The target was WcaF, a putative acetyltransferase of colanic acid biosynthesis. The binder, an antibody Fv, was modelled against a site of strands and loops.

Target sequence: MREEKTYFEYYDNIPYRDKLIRYFWFIIYIFLYRPFTMPIFNFWRITLLKIFGAEIGAGSIVHASAYIPAPWNLVLGSVSCIGPQVKLHFGKTVIGSKVTISQRVYLCSASHEISSLNTPFISGIITIEDYVWVAAEAFIMMNVLIGEGAVVGARSAVFKNVEPWTVVGGNPAKFLKHRSINE

Starting Fv: VH: EVQLVQSGAEVKKPGASVKVSCKASGYTFTRYAIHWVRQAPGQGLEWIGGILTVTGRTYYRRKFQGRVTMTADTSTSTVYMELSSLRSEDTAVYYCARARRPFYYFGPAFDYWGQGTLVTVSS VL: DVQVTQSPSSLSASVGDRVTITCRSSQSLLTPIGKNRLSWYLHKPGKAPQLLIYDAHKRASGVPDRFSGSGSGTDFTLTISSLQPEDFATYYCLQTYSYDLTFGQGTKVEIK

Folding the sequences together gives this model.
């Protein structure tokens, strides 16, 4: 017979060292990243992210209004865009080249354990391959792989891997069609 | 120069596990995926799975799902492949190989290969 | 599942011969951006495989000009314009279009 656990306080299993670097970066983000909104400051914003451990390829754009709580967990390829008000989480996010992450997308790379009543924090991984387009206000759950050239429809909620060169949409997101390129 | 150096040959009994290592050098380890390929005697090449070394994310061929585990140790630039519940048909030379494009798991070819590790499963 | 089938299974040839190996896929390997997700490898007993061709037609670094790849969609060809003594080996195609990567069964090129 399992004993019932008593929950007097919200359970927080995040290591202290991780909390310290998150707080330090948050201060830097507020004062040195967020206010530098003009496009000419993109090189500055990317430089700050790289100083704090991000890997970012040439020609990419990361908007000032994007929330990036853990740059050391960000990998972004070349000629990719993280749009306005995109929200990253503390988990790992690996984004390829020629990717567009549209405004207000939520890349939810961290969550809590569903099988435990105290819901401990868990960190996961989001992987987005080259040529992907994640349309506005989509939600991407941790441990999802979005295959090369896929499109995630606006306001879609993605909980499962997306096959290359397909279009998905809805909540939960489902296959809609194959992607066509006319060039 | 890019090199992938694998651990030595192993002899195992059916039902055991084997763990093969692949130590990478000459490039930034975390930027490239590592894949595993095997060749049984008299057979062709067979892909087993791969790992994104930066994140530890893996993808395994369906027939190996549940029996194979791939891990990466960034401090030693080493990838491990563990195959459990060994059978005689798992006797093969096991190769590690690097995906040629950084940060890309699918679509690229394998540009550099380890020397191979013979795993023999015999009763 | 994407299947790739090579032809012939083996062939005999002399030094200087032109050799052609085909690889047929059960479905198209052509991505909408115009890249074919097929690569060719050379494998000799006791040695690691060696990449020859990627994206169906691009020669890997250090691979001699006599190796060329062609084809698109479902049908691909590896051509060795003038066979050399070091080219006697088994050749494999690999599709990397799907998440479940598959090799062809191999083509053994032997001395006549």

Numbering is sequential along each chain. Binder residues carry HC (heavy chain) or LC (light chain), and unprefixed residues are the target's. The site combined acidic loop residues (E55, E129, D130, E148) with nonpolar surface in the strands (V75, V94, I125) and loops (L145, P164, W165). Every structure and outcome here was computed, and none was measured.

## Step 1: HC R101H

The starting design served as the current lead, and its HC R101 formed a salt bridge with D130. The predicted effect of histidine was neutral, so the mutation was not kept. HC H101 only grazed D130, while HC Y59 gained packing on L145, which may have offset the loss.

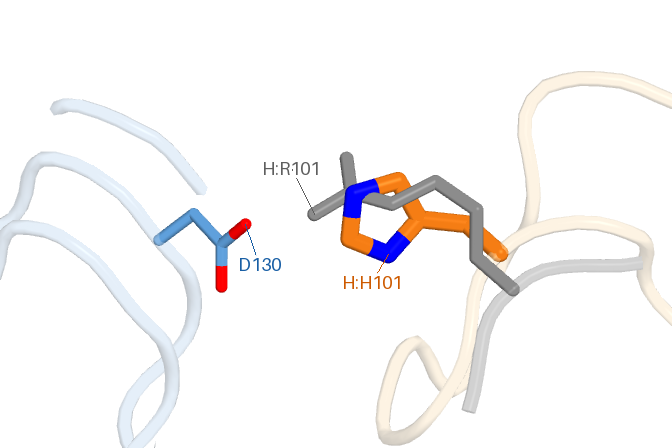
HC R101H is shown beside D130, with the old side chain gray, the new one orange and the target blue. Only one of the repeated predictions is pictured each time, with dashes for its possible hydrogen bonds; the text goes by what most predictions agree on, which may be fewer bonds.

## Step 2: HC T53P/LC I33N

HC T53 had no lasting target contact, and LC I33 lay against Y131 and W165. The pair scored level with the current lead and was set aside. HC P53 also made no stable contact, and LC N33 retained only W165, suggesting that the Y131 packing was dispensable.

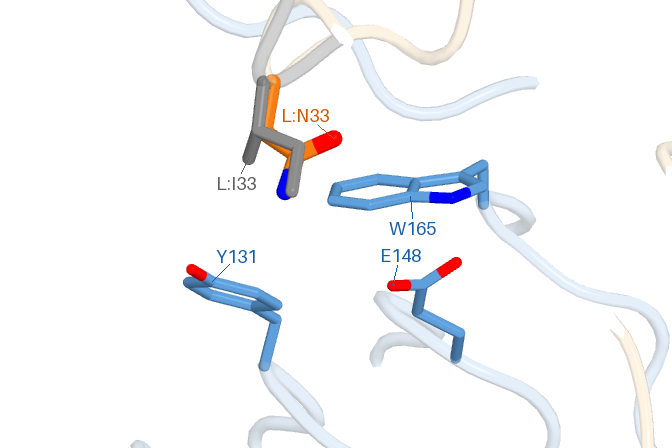
LC I33N is shown with Y131, E148 and W165.

## Step 3: LC Y99F

LC Y99 hydrogen-bonded to the V162 backbone and rested on E163 and P164. Phenylalanine was superior by the score, and this variant became the current lead. LC F99 packed against L145, G147, V162, E163 and P164. Without its hydroxyl, the ring probably settled more fully into this largely nonpolar patch.

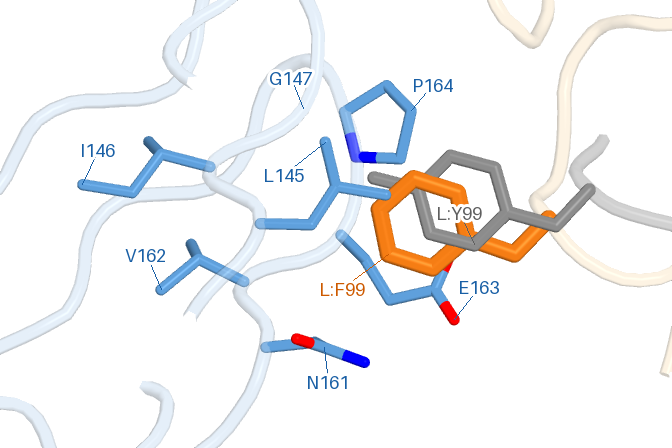
LC Y99F is shown among L145, G147, V162, E163 and P164.

## Step 4: HC Y104G

HC Y104, in CDR-H3, packed against D130 and E148 and hydrogen-bonded to the latter. The predicted effect of glycine was strongly positive, and the mutation was carried forward. HC G104 merely brushed E129, but HC R101 gained a salt bridge with E148. Removing the ring likely gave the arginine access to that carboxylate, and glycine's flexibility may also have helped the loop fit.

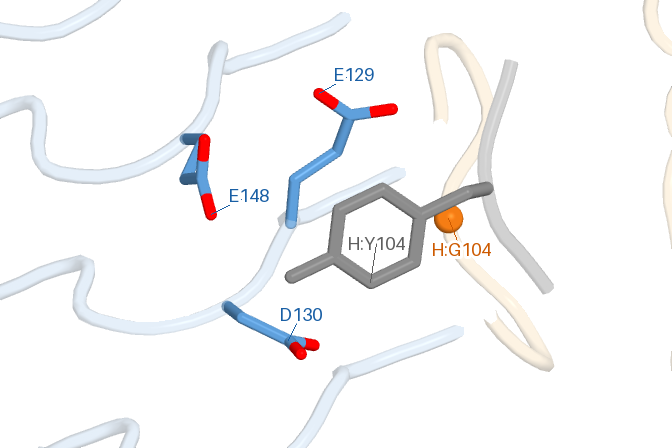
HC Y104G is shown with E129, D130 and E148.

## Step 5: HC F106R

HC F106 leaned on L145, and its backbone hydrogen-bonded to E129. Arginine left the score about unchanged, and the current lead stood. HC R106 replaced those contacts with a salt bridge to E129, apparently an even trade.

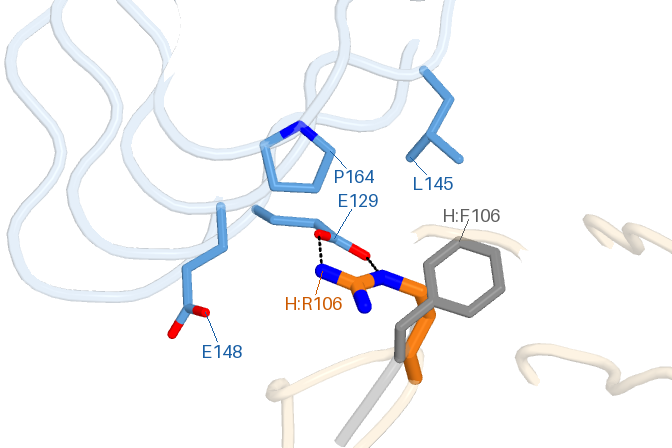
HC F106R is shown near E129, L145, E148 and P164.

## Step 6: HC Y105R

HC Y105 engaged E129 through a backbone hydrogen bond. The mutation had no appreciable predicted effect and was not retained. HC R105 packed against E129 and formed a salt bridge with it, but HC R101 lost its bridge to E148 and HC R57 its bond to the N143 backbone. The gains and losses plausibly cancelled.

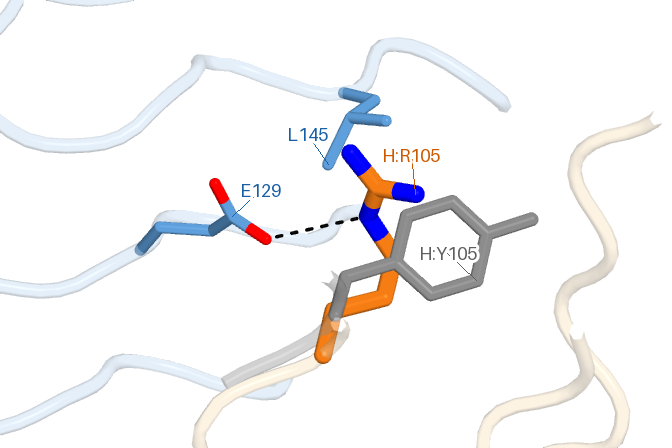
HC Y105R is shown beside E129 and L145.

## Step 7: HC R31Y

HC R31, in CDR-H1, made a salt bridge with target E55. By the score, tyrosine was on a par with arginine, so arginine stayed. HC Y31 both packed against E55 and hydrogen-bonded to it, suggesting that a neutral donor could stand in for the charge.

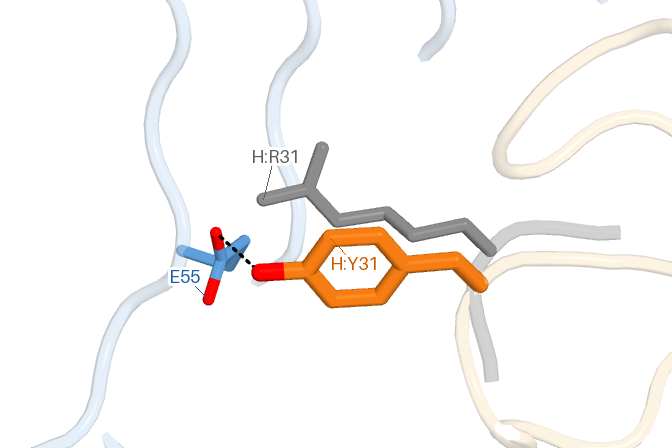
HC R31Y is shown with target E55.

## Step 8: HC T55I/LC P32I

HC T55 sat against K92 and I125, and LC P32 against W165 and I181. Together the mutations had a negative predicted effect, and both were dropped.

HC I55 added packing on V94, and LC I32 on R179 and S180, while HC R57 exchanged its hydrogen bond to N161 for one to T127. The broader contacts did not explain the decline. Losing proline's constraint on CDR-L1 may have mattered, but neither mutation was tested alone.

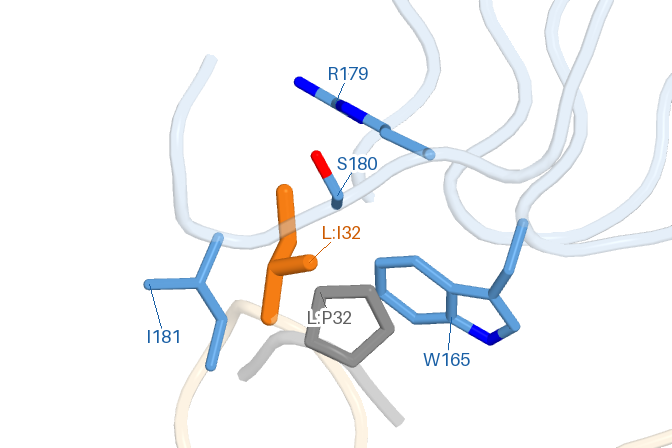
LC P32I is shown with W165, R179, S180 and I181.

## Step 9: LC R37Y/LC Y97F

LC R37 formed a salt bridge with E148, and LC Y97 rested on W165. This variant was far inferior by the score and was discarded.

LC Y37 hydrogen-bonded to E148 and W165, while LC F97 had no persistent contact. Packing was also lost between HC T55 and K92, HC R57 and I125, and HC F103 and target E55. Removing a positive charge beside E148 was a plausible cause, though it could not be separated from the lost W165 packing.

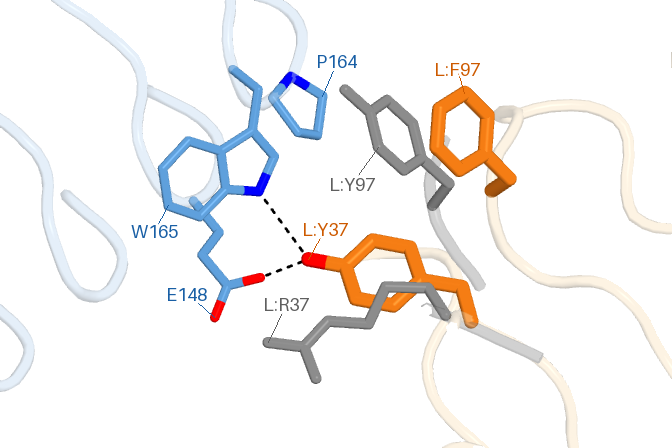
LC R37Y/LC Y97F is shown around E148, P164 and W165.

## Step 10: HC F106R/LC F99Q

HC F106 contacted L145 and, through its backbone, E129. LC F99 covered L145, G147 and V162 through P164. The predicted effect was strongly negative, leaving the current lead in place.

HC R106 kept the backbone bond and formed a salt bridge with E129. LC Q99 still touched L145, E163 and P164, but traded packing on G147 and V162 for a hydrogen bond to the V162 backbone. Since HC F106R alone had been neutral, glutamine was the likely cause. As in step 3, nonpolar packing seemed worth more here than that hydrogen bond.

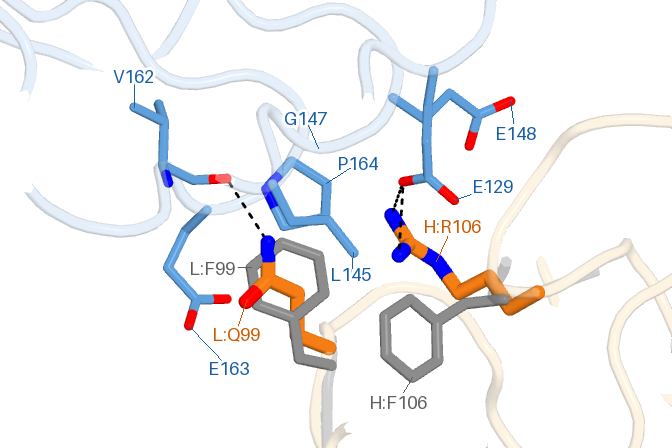
HC F106R/LC F99Q is shown with E129, L145, G147, E148 and V162 through P164.

## Step 11: HC T55E

HC T55, in CDR-H2, lay on the strand residues K92 and I125. Glutamate proved inferior by the score and was not kept. HC E55 added V94 packing and a hydrogen bond to T127, and HC R57 gained contacts with L145 and the V144 backbone. No salt bridge with K92 appeared, so the cost of stripping water from a carboxylate on mostly nonpolar surface may have outweighed those gains.

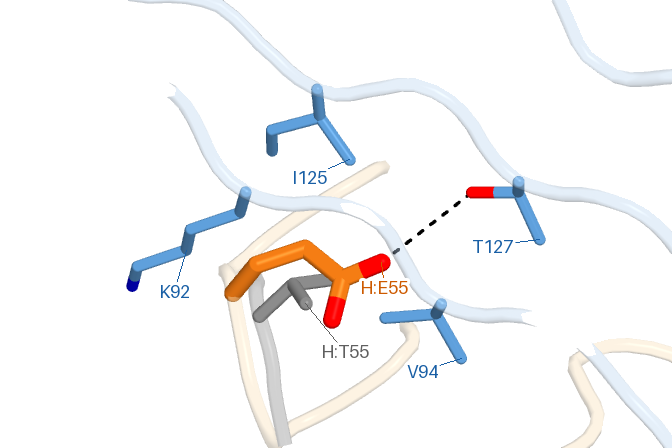
HC T55E is shown with K92, V94, I125 and T127.

## Step 12: HC T55S

This mutation removed a methyl group from the threonine that touched K92 and I125. The predicted effect was negligible, and the current lead was unchanged. HC S55 kept I125 and hydrogen-bonded to K92 through its backbone, while HC V54 gained packing on V94. The methyl apparently contributed little that could not be replaced.

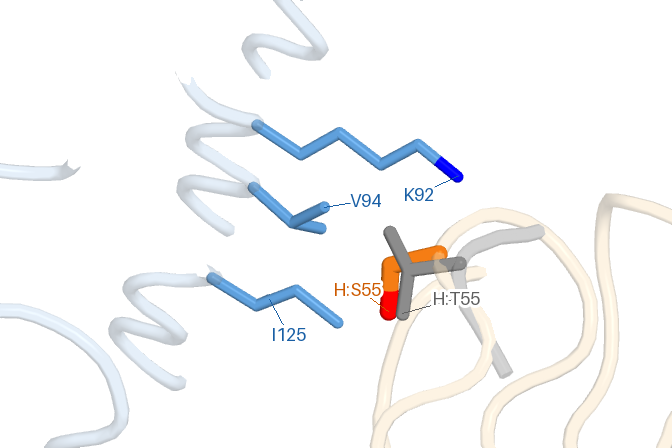
HC T55S is shown beside K92, V94 and I125.

## Step 13: HC T55F/HC Y105L

HC T55 packed against K92 and I125, and the HC Y105 backbone bonded to E129. By the score the double mutant was superior, and it became the current lead.

HC F55 spread across N73, V75, K92, V94 and I125. HC L105 preserved the backbone bond, and HC R57 lost its hydrogen bond to N161. Aromatic coverage of the strands was a plausible source of the gain, but neither mutation was isolated, so the credit belonged to the pair.

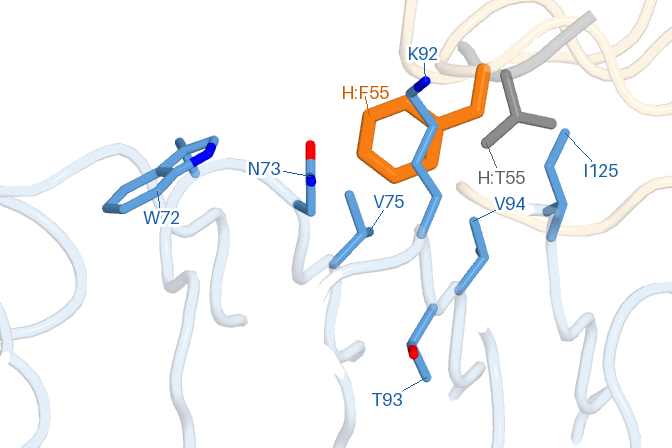
HC T55F is shown among N73, V75, K92, V94 and I125.

## Step 14: HC L52V/HC G104E

HC L52 rested on V94, and HC G104 made only glancing contact with E129. The pair had a large negative predicted effect and was rejected.

HC V52 no longer held a target contact, and HC E104 placed its negative charge close to D130 and E148. HC R101 lost its D130 packing and its E148 salt bridge, although HC F106 gained packing on L145. Repulsion and crowding at HC 104 would fit step 4, but the shorter side chain at HC 52 may have shared the cost.

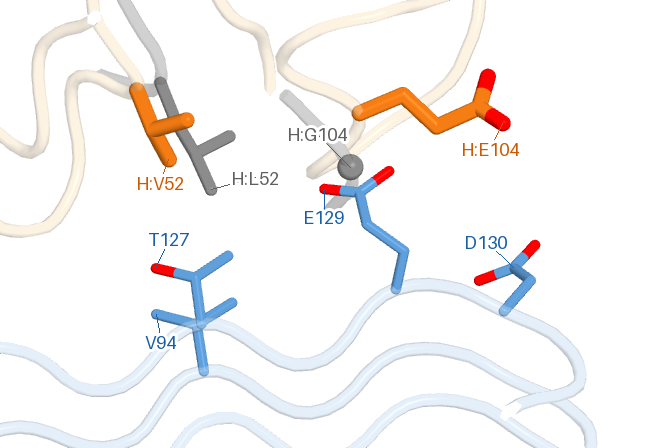
HC L52V/HC G104E is shown with V94, T127, E129 and D130.

## Final design

The best design came from step 13 and carried HC T55F/HC Y104G/HC Y105L/LC Y99F. It was far superior to the start by the score, and its interface was predicted with confidence.

Final Fv: VH: EVQLVQSGAEVKKPGASVKVSCKASGYTFTRYAIHWVRQAPGQGLEWIGGILTVFGRTYYRRKFQGRVTMTADTSTSTVYMELSSLRSEDTAVYYCARARRPFGLFGPAFDYWGQGTLVTVSS VL: DVQVTQSPSSLSASVGDRVTITCRSSQSLLTPIGKNRLSWYLHKPGKAPQLLIYDAHKRASGVPDRFSGSGSGTDFTLTISSLQPEDFATYYCLQTYSFDLTFGQGTKVEIK

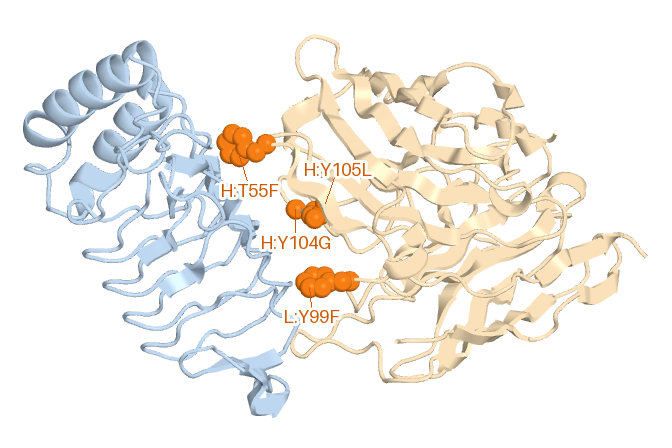
The final complex is shown with the target pale blue, the binder pale orange and side chains that differ from the start as orange spheres.

## What the predictions favored

At the acidic patch, the predictions favored glycine at HC 104, with HC R101 paired to D130 and E148 and LC R37 to E148. On nonpolar surface, they favored phenylalanine at LC 99 and, in combination with HC L105, at HC 55. LC T31, LC P32, LC I33 and LC Y97 surrounded W165, and the backbone at HC 105 and HC 106 held E129. Arginine at either of those two positions brought no predicted gain. HC 31 tolerated tyrosine, and HC 101 tolerated histidine, though this was tested only with HC Y104 present.

The predictions argued against bulk at HC 104, a polar tip at LC 99 and glutamate at HC 55. Evidence from paired mutations also cautioned against an acid at HC 104 and against replacing HC L52, LC P32, LC R37 or LC Y97. Extra contacts alone did not ensure better predicted binding, which appeared to depend more on matching each side chain's size and polarity to the surface it faced.